# Changes to a nanobody against a Bacillales C2185-like protein

A glutamine in a surface loop lay at the centre of the site on the target, a C2185-like N-terminal domain-containing protein from Bacillales. All structures were computer models, and binding effects were predicted from their interfaces rather than measured.

Target sequence: MSKYRCIIWGTGIDYDTHINLIKYQELIGDIEIVGVTSNQAIYQKVDQIPFISKQDLRNIEFDLLIVASRKFFLEIQKEAVSLGMDHENVVNIKIFSLPNFNIDKYMHIQKSKISIFSNNCWGGLNL

Starting nanobody: QVQLQESGGGSVQAGGSLKLSCAASGRIDDDKAMGWFRQAPGQDREFVATILWRGLTYYADSVKGRFTISRDNAKNTGYLQMNSLKPEDTAVYYCAAYYEDRIVSVDNVRYWGQGTQVTVSS

Numbering was sequential along each chain, making that glutamine Gln40. The nanobody, initially the current lead, met the site through its three binding loops, CDR1, CDR2 and CDR3. Every change was to the nanobody.

Trial 1. Glu100Gln and Arg102Tyr replaced CDR3 residues that made backbone hydrogen bonds to target Gln40. The glutamate also touched target Gly12, while the arginine rested on Phe72 and formed a salt bridge with Glu75. The pair was predicted to be highly detrimental to binding. No reliable pose emerged, possibly because two charges were lost.

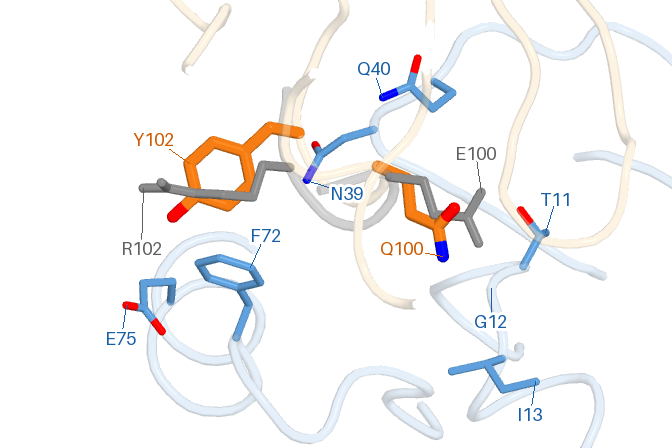
Glu100Gln and Arg102Tyr near target Gln40, Phe72 and Glu75, with old side chains gray, new ones orange and target residues blue. Here and below, any dashes link polar atoms that lie close in one sampled model; only those that persist from model to model count as bonds in the text.

Trial 2. Asp30Tyr changed a CDR1 residue lying against target Ile13, and Glu100Ser shortened the side chain beside target Gly12. The variant was expected to associate less readily than the current lead. Its placement was uncertain, so neither change could be singled out.

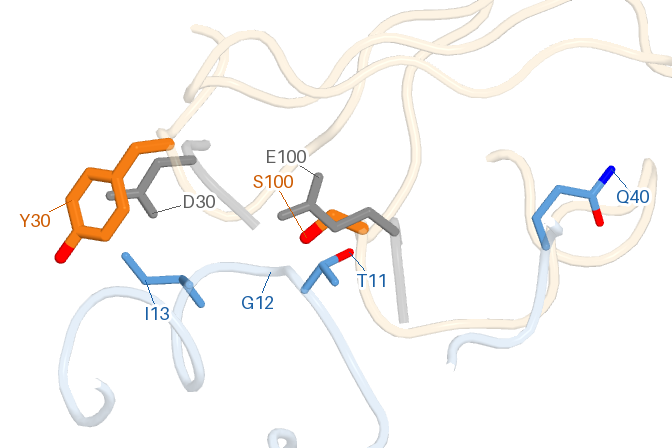
Asp30Tyr and Glu100Ser near target Gly12, Ile13 and Gln40.

Trial 3. Thr57Ser trimmed a CDR2 residue that grazed target Ile42 and Gln44, while Glu100Asn placed an amide beside target Gly12. In prediction, this set greatly underperformed the current lead. It had no dependable pose, and loss of the glutamate was a recurring suspect.

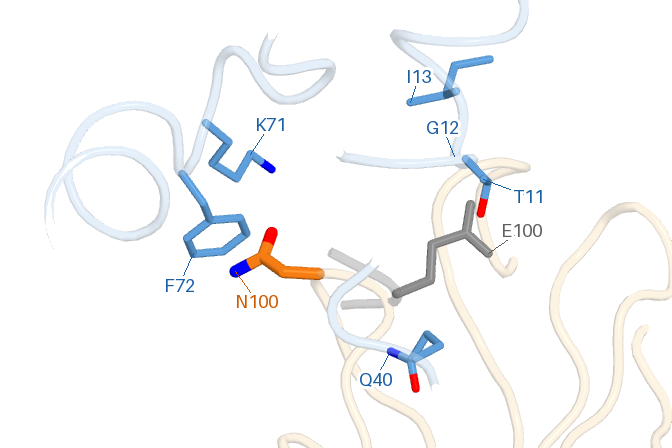
Glu100Asn, overlaid on the earlier pose, near target Gly12, Gln40 and Lys71.

Trial 4. Arg54His replaced a CDR2 arginine that lay on target Tyr15 and paired with Asp16 and Asp47; Ile103Tyr enlarged a CDR3 contact with target Asn39. These changes seemed to leave predicted affinity lower. New contacts were unclear, but a shorter, mostly neutral histidine would probably forfeit the salt bridges.

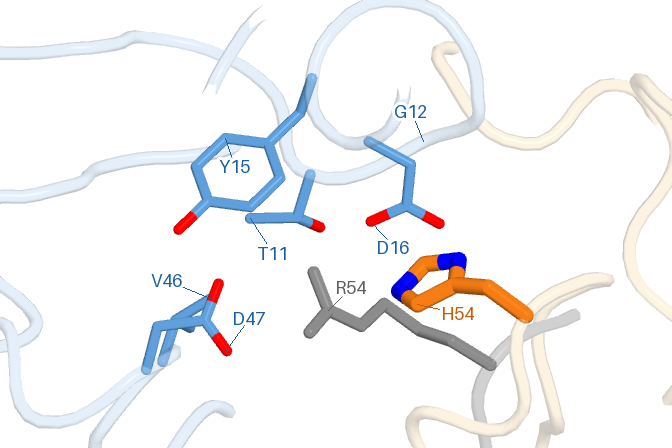
Arg54His near target Tyr15, Asp16 and Asp47.

Trial 5. Leu52Asn altered a CDR2 residue brushing target Thr11, Gln40 and Ile42. Asp101Tyr replaced a CDR3 residue that hydrogen-bonded to target Ser69 and, through backbone, to Asn39. Together they were predicted to harm binding severely. No pose was trustworthy; tyrosine may have been too bulky here.

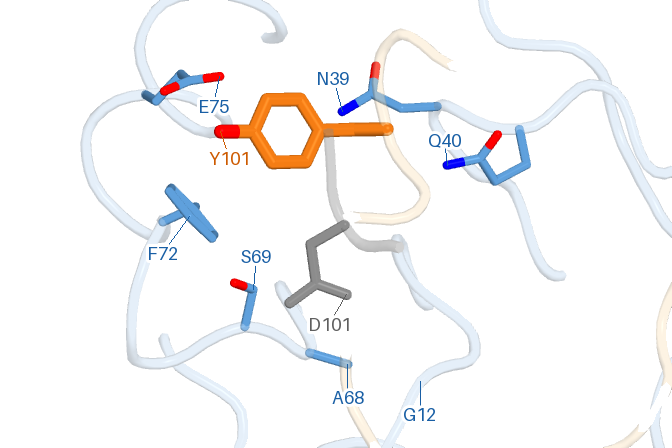
Asp101Tyr, overlaid on the earlier pose, near target Asn39, Ser69 and Phe72.

Trial 6. Thr57Tyr enlarged the residue grazing target Ile42 and Gln44, and Ile103Asp put a charge against target Asn39. The variant was modelled to associate more readily and became the current lead. Tyr57 made a backbone hydrogen bond to target Gln44, and nanobody Arg54 and Leu56 settled against target Thr11. Asp103 still touched Asn39 and gained a salt bridge with target Lys54, which perhaps outweighed repulsion from nearby Glu79.

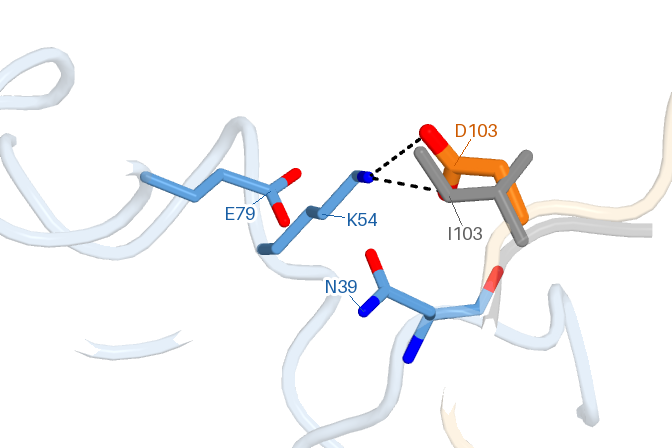
Ile103Asp near target Asn39, Lys54 and Glu79.

Trial 7. Tyr57Arg replaced the new partner of target Gln44, and Tyr98Arg a CDR3 residue just reaching target Gln40. The set's computed binding fell far below the current lead's. No clear pose remained to separate the effects of lost rings and added positive charge.

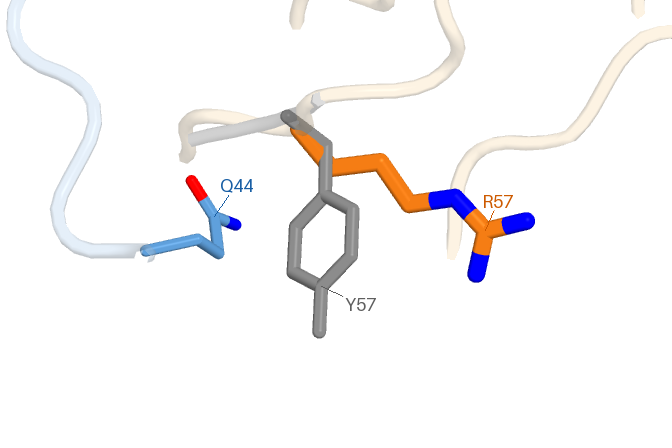
Tyr57Arg, overlaid on the earlier pose, near target Gln44.

Trial 8. Arg54Asn shortened the residue contacting target Thr11, Tyr15 and Asp16, and Tyr57Ala the one bonded to Gln44. Modelled affinity appeared lower. Asn54 kept a bond to the Thr11 backbone but lost its packing and exchanged the Asp16 salt bridge for a hydrogen bond, while Ala57 scarcely reached Gln44. Thinner CDR2 contact was the likely cost.

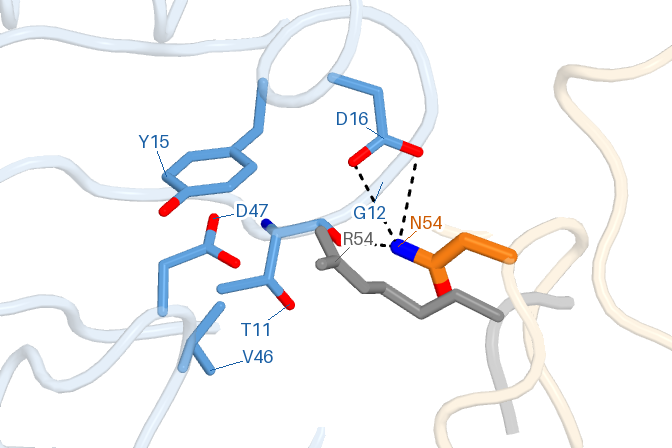
Arg54Asn near target Thr11, Tyr15 and Asp16.

Trial 9. Tyr99Val removed a CDR3 ring resting on target Lys71 and Phe72, and Asp103Thr removed the charge paired with target Lys54. Applied together, they were predicted to be strongly detrimental. The nanobody could not be placed reliably, and either loss may have contributed.

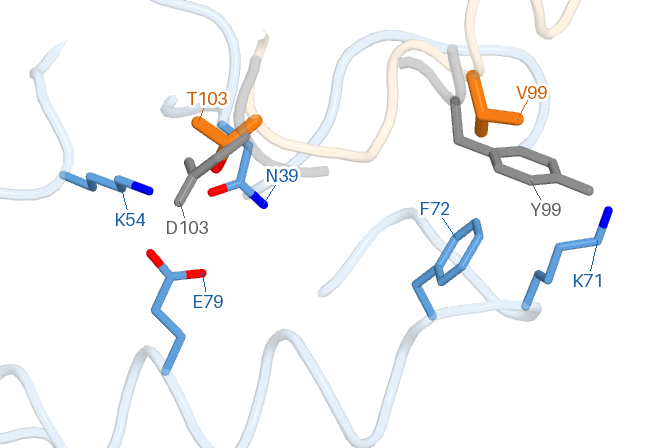
Tyr99Val and Asp103Thr near target Lys54, Lys71 and Phe72.

Trial 10. Leu56Glu changed a CDR2 residue lying across target Thr11, Ile42 and Gln44; Tyr99Phe removed the hydroxyl from the ring on target Lys71 and Phe72. The variant was expected to associate less readily. Phe99 kept its packing, whereas Glu56 retained only Ile42, suggesting that this surface preferred a nonpolar side chain. Nanobody Asp101 and Arg102 also lost bonds to target Asn39 and Glu75, respectively.

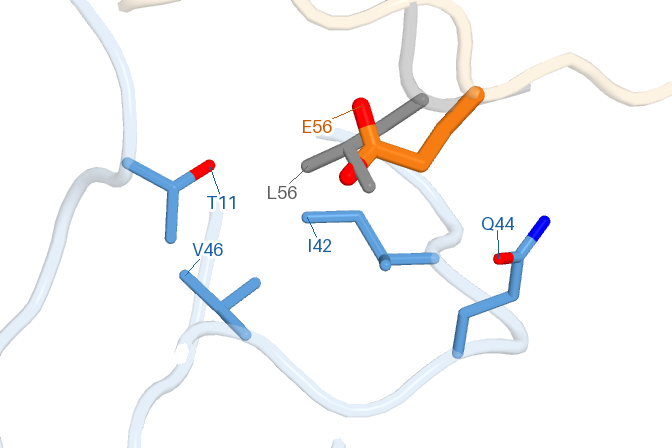
Leu56Glu near target Thr11, Ile42 and Gln44.

Trial 11. Asp101Trp enlarged the residue bonded to target Asn39 and Ser69, and Arg102Lys exchanged the base contacting target Gln40, Phe72 and Glu75. The set was predicted to underperform the current lead by a wide margin. No convincing pose resulted. Since lysine preserved the charge, tryptophan seemed the likelier cause.

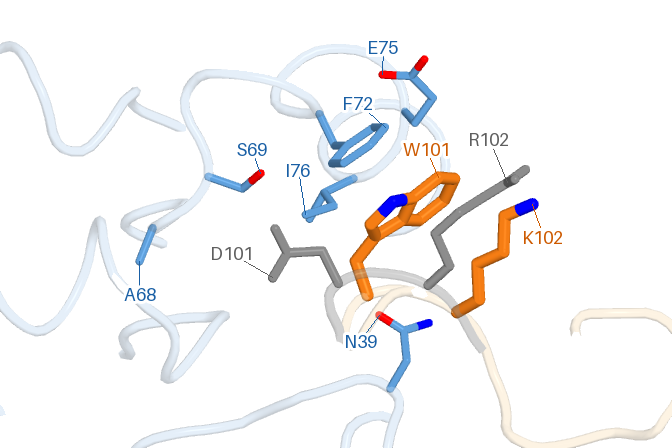
Asp101Trp and Arg102Lys near target Ser69, Phe72 and Glu75.

Trial 12. Asp101Leu and Asp103Gln neutralized the partners of target Ser69 and Lys54, respectively. They appeared to leave computed affinity much lower. Contacts could not be assigned, although leucine's side chain would be unable to hydrogen-bond to Ser69.

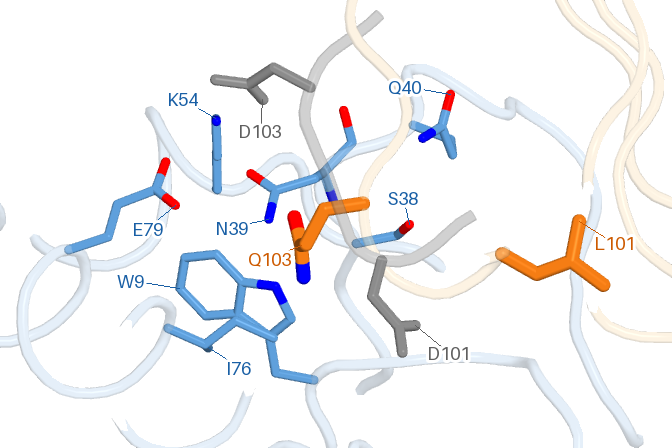
Asp101Leu and Asp103Gln, overlaid on the earlier pose, near target Asn39 and Lys54.

Trial 13. Tyr58Ser removed a CDR2 ring that hydrogen-bonded to target Gln40 and covered Gln40 through Tyr43. Asp103Pro removed the acid near target Asn39, Lys54 and Glu79. The pair was predicted to benefit binding and was carried forward. Ser58 bonded to the backbone of target Ala41, Pro103 stayed against Asn39, and nanobody Leu52 gained contact with target Ile42. Proline may have stiffened the loop and relieved repulsion from Glu79, offsetting the lost salt bridge.

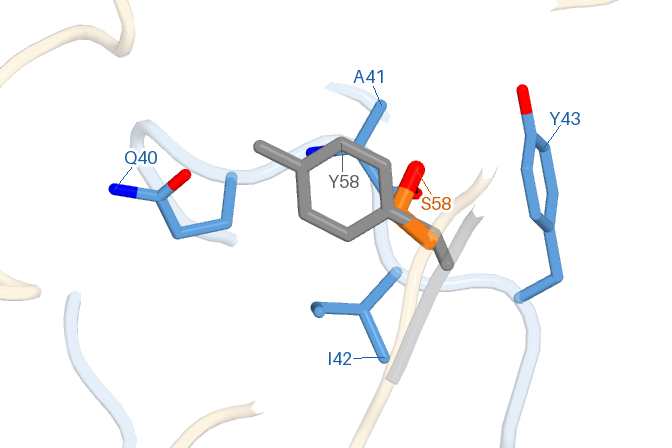
Tyr58Ser near target Gln40, Ala41, Ile42 and Tyr43.

Trial 14. Arg54Ile replaced the partner of target Asp16 and Asp47, and Tyr99Ser the ring on target Lys71 and Phe72. The variant was modelled to associate far less readily than the current lead. It had no well-defined pose, plausibly because both charge pairing and aromatic packing were removed.

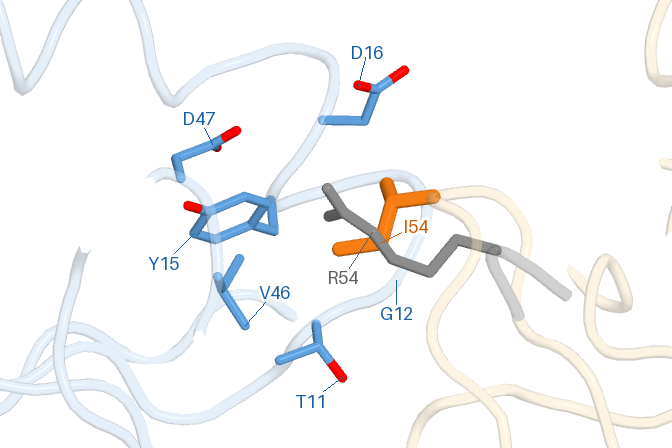
Arg54Ile near target Tyr15, Asp16 and Asp47.

Trial 15. Tyr57Ala and Glu100Phe replaced residues making backbone hydrogen bonds to target Gln44 and Gln40, respectively. In prediction, the set trailed the current lead badly. Phe100 kept its bond and touched target Gly12, but Ala57 lost its bond, and nanobody Arg54 and Leu56 stopped packing against target Thr11. Loosening of CDR2 may have contributed, as may the approach of nanobody Asp101 to target Asp14.

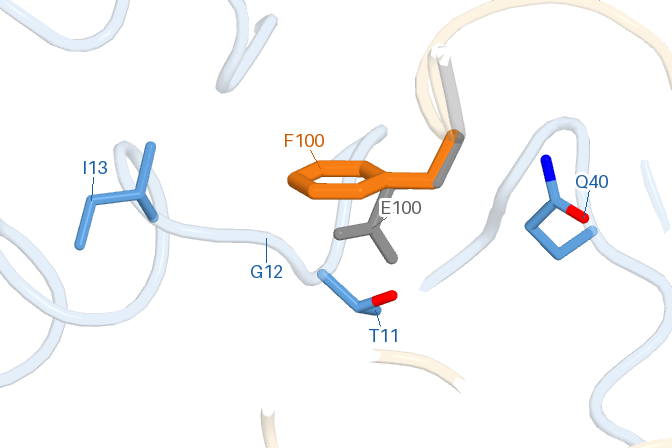
Glu100Phe near target Gly12 and Gln40.

Trial 16. Arg102Leu replaced the arginine contacting target Gln40, Phe72 and Glu75, and Val104Pro a CDR3 residue skimming target Asn39 and Gln40. Predicted affinity came out higher, and the variant became the current lead. Leu102 lost the salt bridge but kept the backbone bond and Phe72 packing, while nanobody Tyr98 now rested against and hydrogen-bonded to Gln40. Nonpolar contact apparently sufficed at 102, and proline may have helped shape the loop.

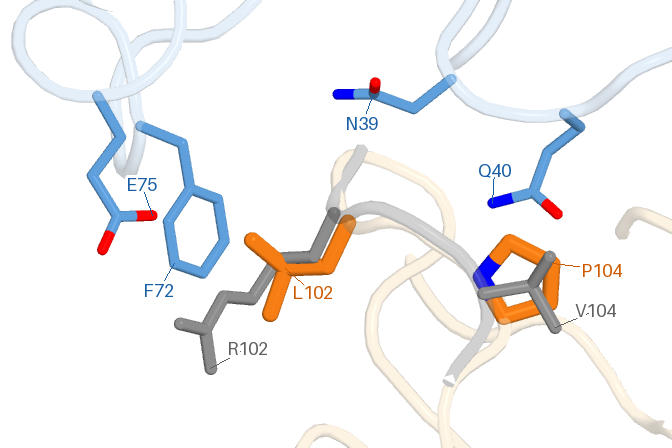
Arg102Leu and Val104Pro near target Asn39, Gln40, Phe72 and Glu75.

Trial 17. Glu100Ala truncated a backbone partner of target Gln40, and Pro103Asp restored the acid against target Asn39. The pair was predicted to be very detrimental to binding. The backbone bond survived and the salt bridge to target Lys54 returned, although nanobody Leu52 lost its packing on Gln40. These contacts did not explain so large a loss.

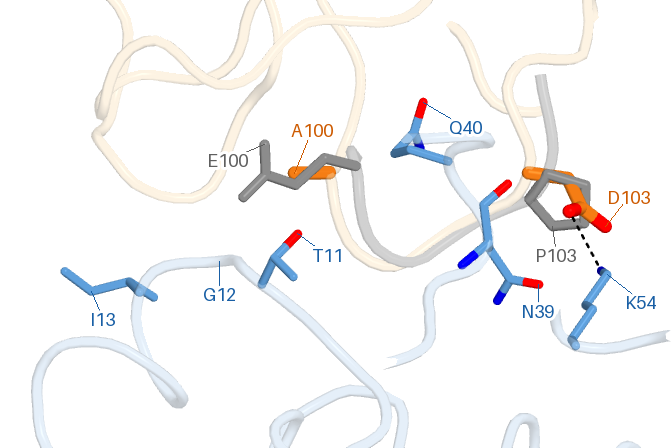
Glu100Ala and Pro103Asp near target Asn39, Gln40 and Lys54.

The best design came from trial 16 and carried Thr57Tyr, Tyr58Ser, Arg102Leu, Ile103Pro and Val104Pro. It was predicted to bind far better than the starting nanobody, with a confidently modelled interface.

Final sequence: QVQLQESGGGSVQAGGSLKLSCAASGRIDDDKAMGWFRQAPGQDREFVATILWRGLYSYADSVKGRFTISRDNAKNTGYLQMNSLKPEDTAVYYCAAYYEDLPPSVDNVRYWGQGTQVTVSS

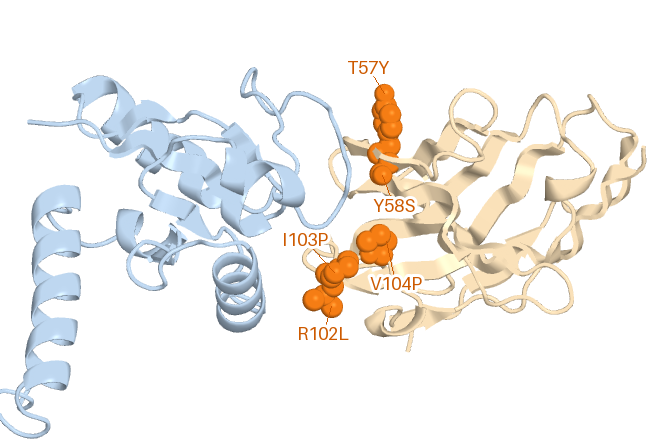
The final complex, with the target pale blue, the nanobody pale orange and side chains differing from the start as orange spheres.

Because changes came in pairs, preferences at single positions remained inferences. In CDR3, the predictions favored backbone bonds to target Asn39 and Gln40, supported by nanobody Tyr98. They also favored tyrosine at 99 against target Lys71 and Phe72, glutamate at 100, aspartate at 101 beside target Ser69, leucine at 102 on Phe72, and prolines at 103 and 104.

In CDR2, they favored arginine at 54 facing target Asp16 and Asp47, nonpolar side chains at 52 and 56 against target Ile42, tyrosine at 57 beside target Gln44, and a small polar residue at 58 by target Ala41. Every variant that replaced nanobody Arg54, Tyr99, Glu100 or Asp101, or removed Tyr57, was predicted to bind worse, making these the changes to avoid. Salt bridges to target Lys54 and Glu75 appeared dispensable.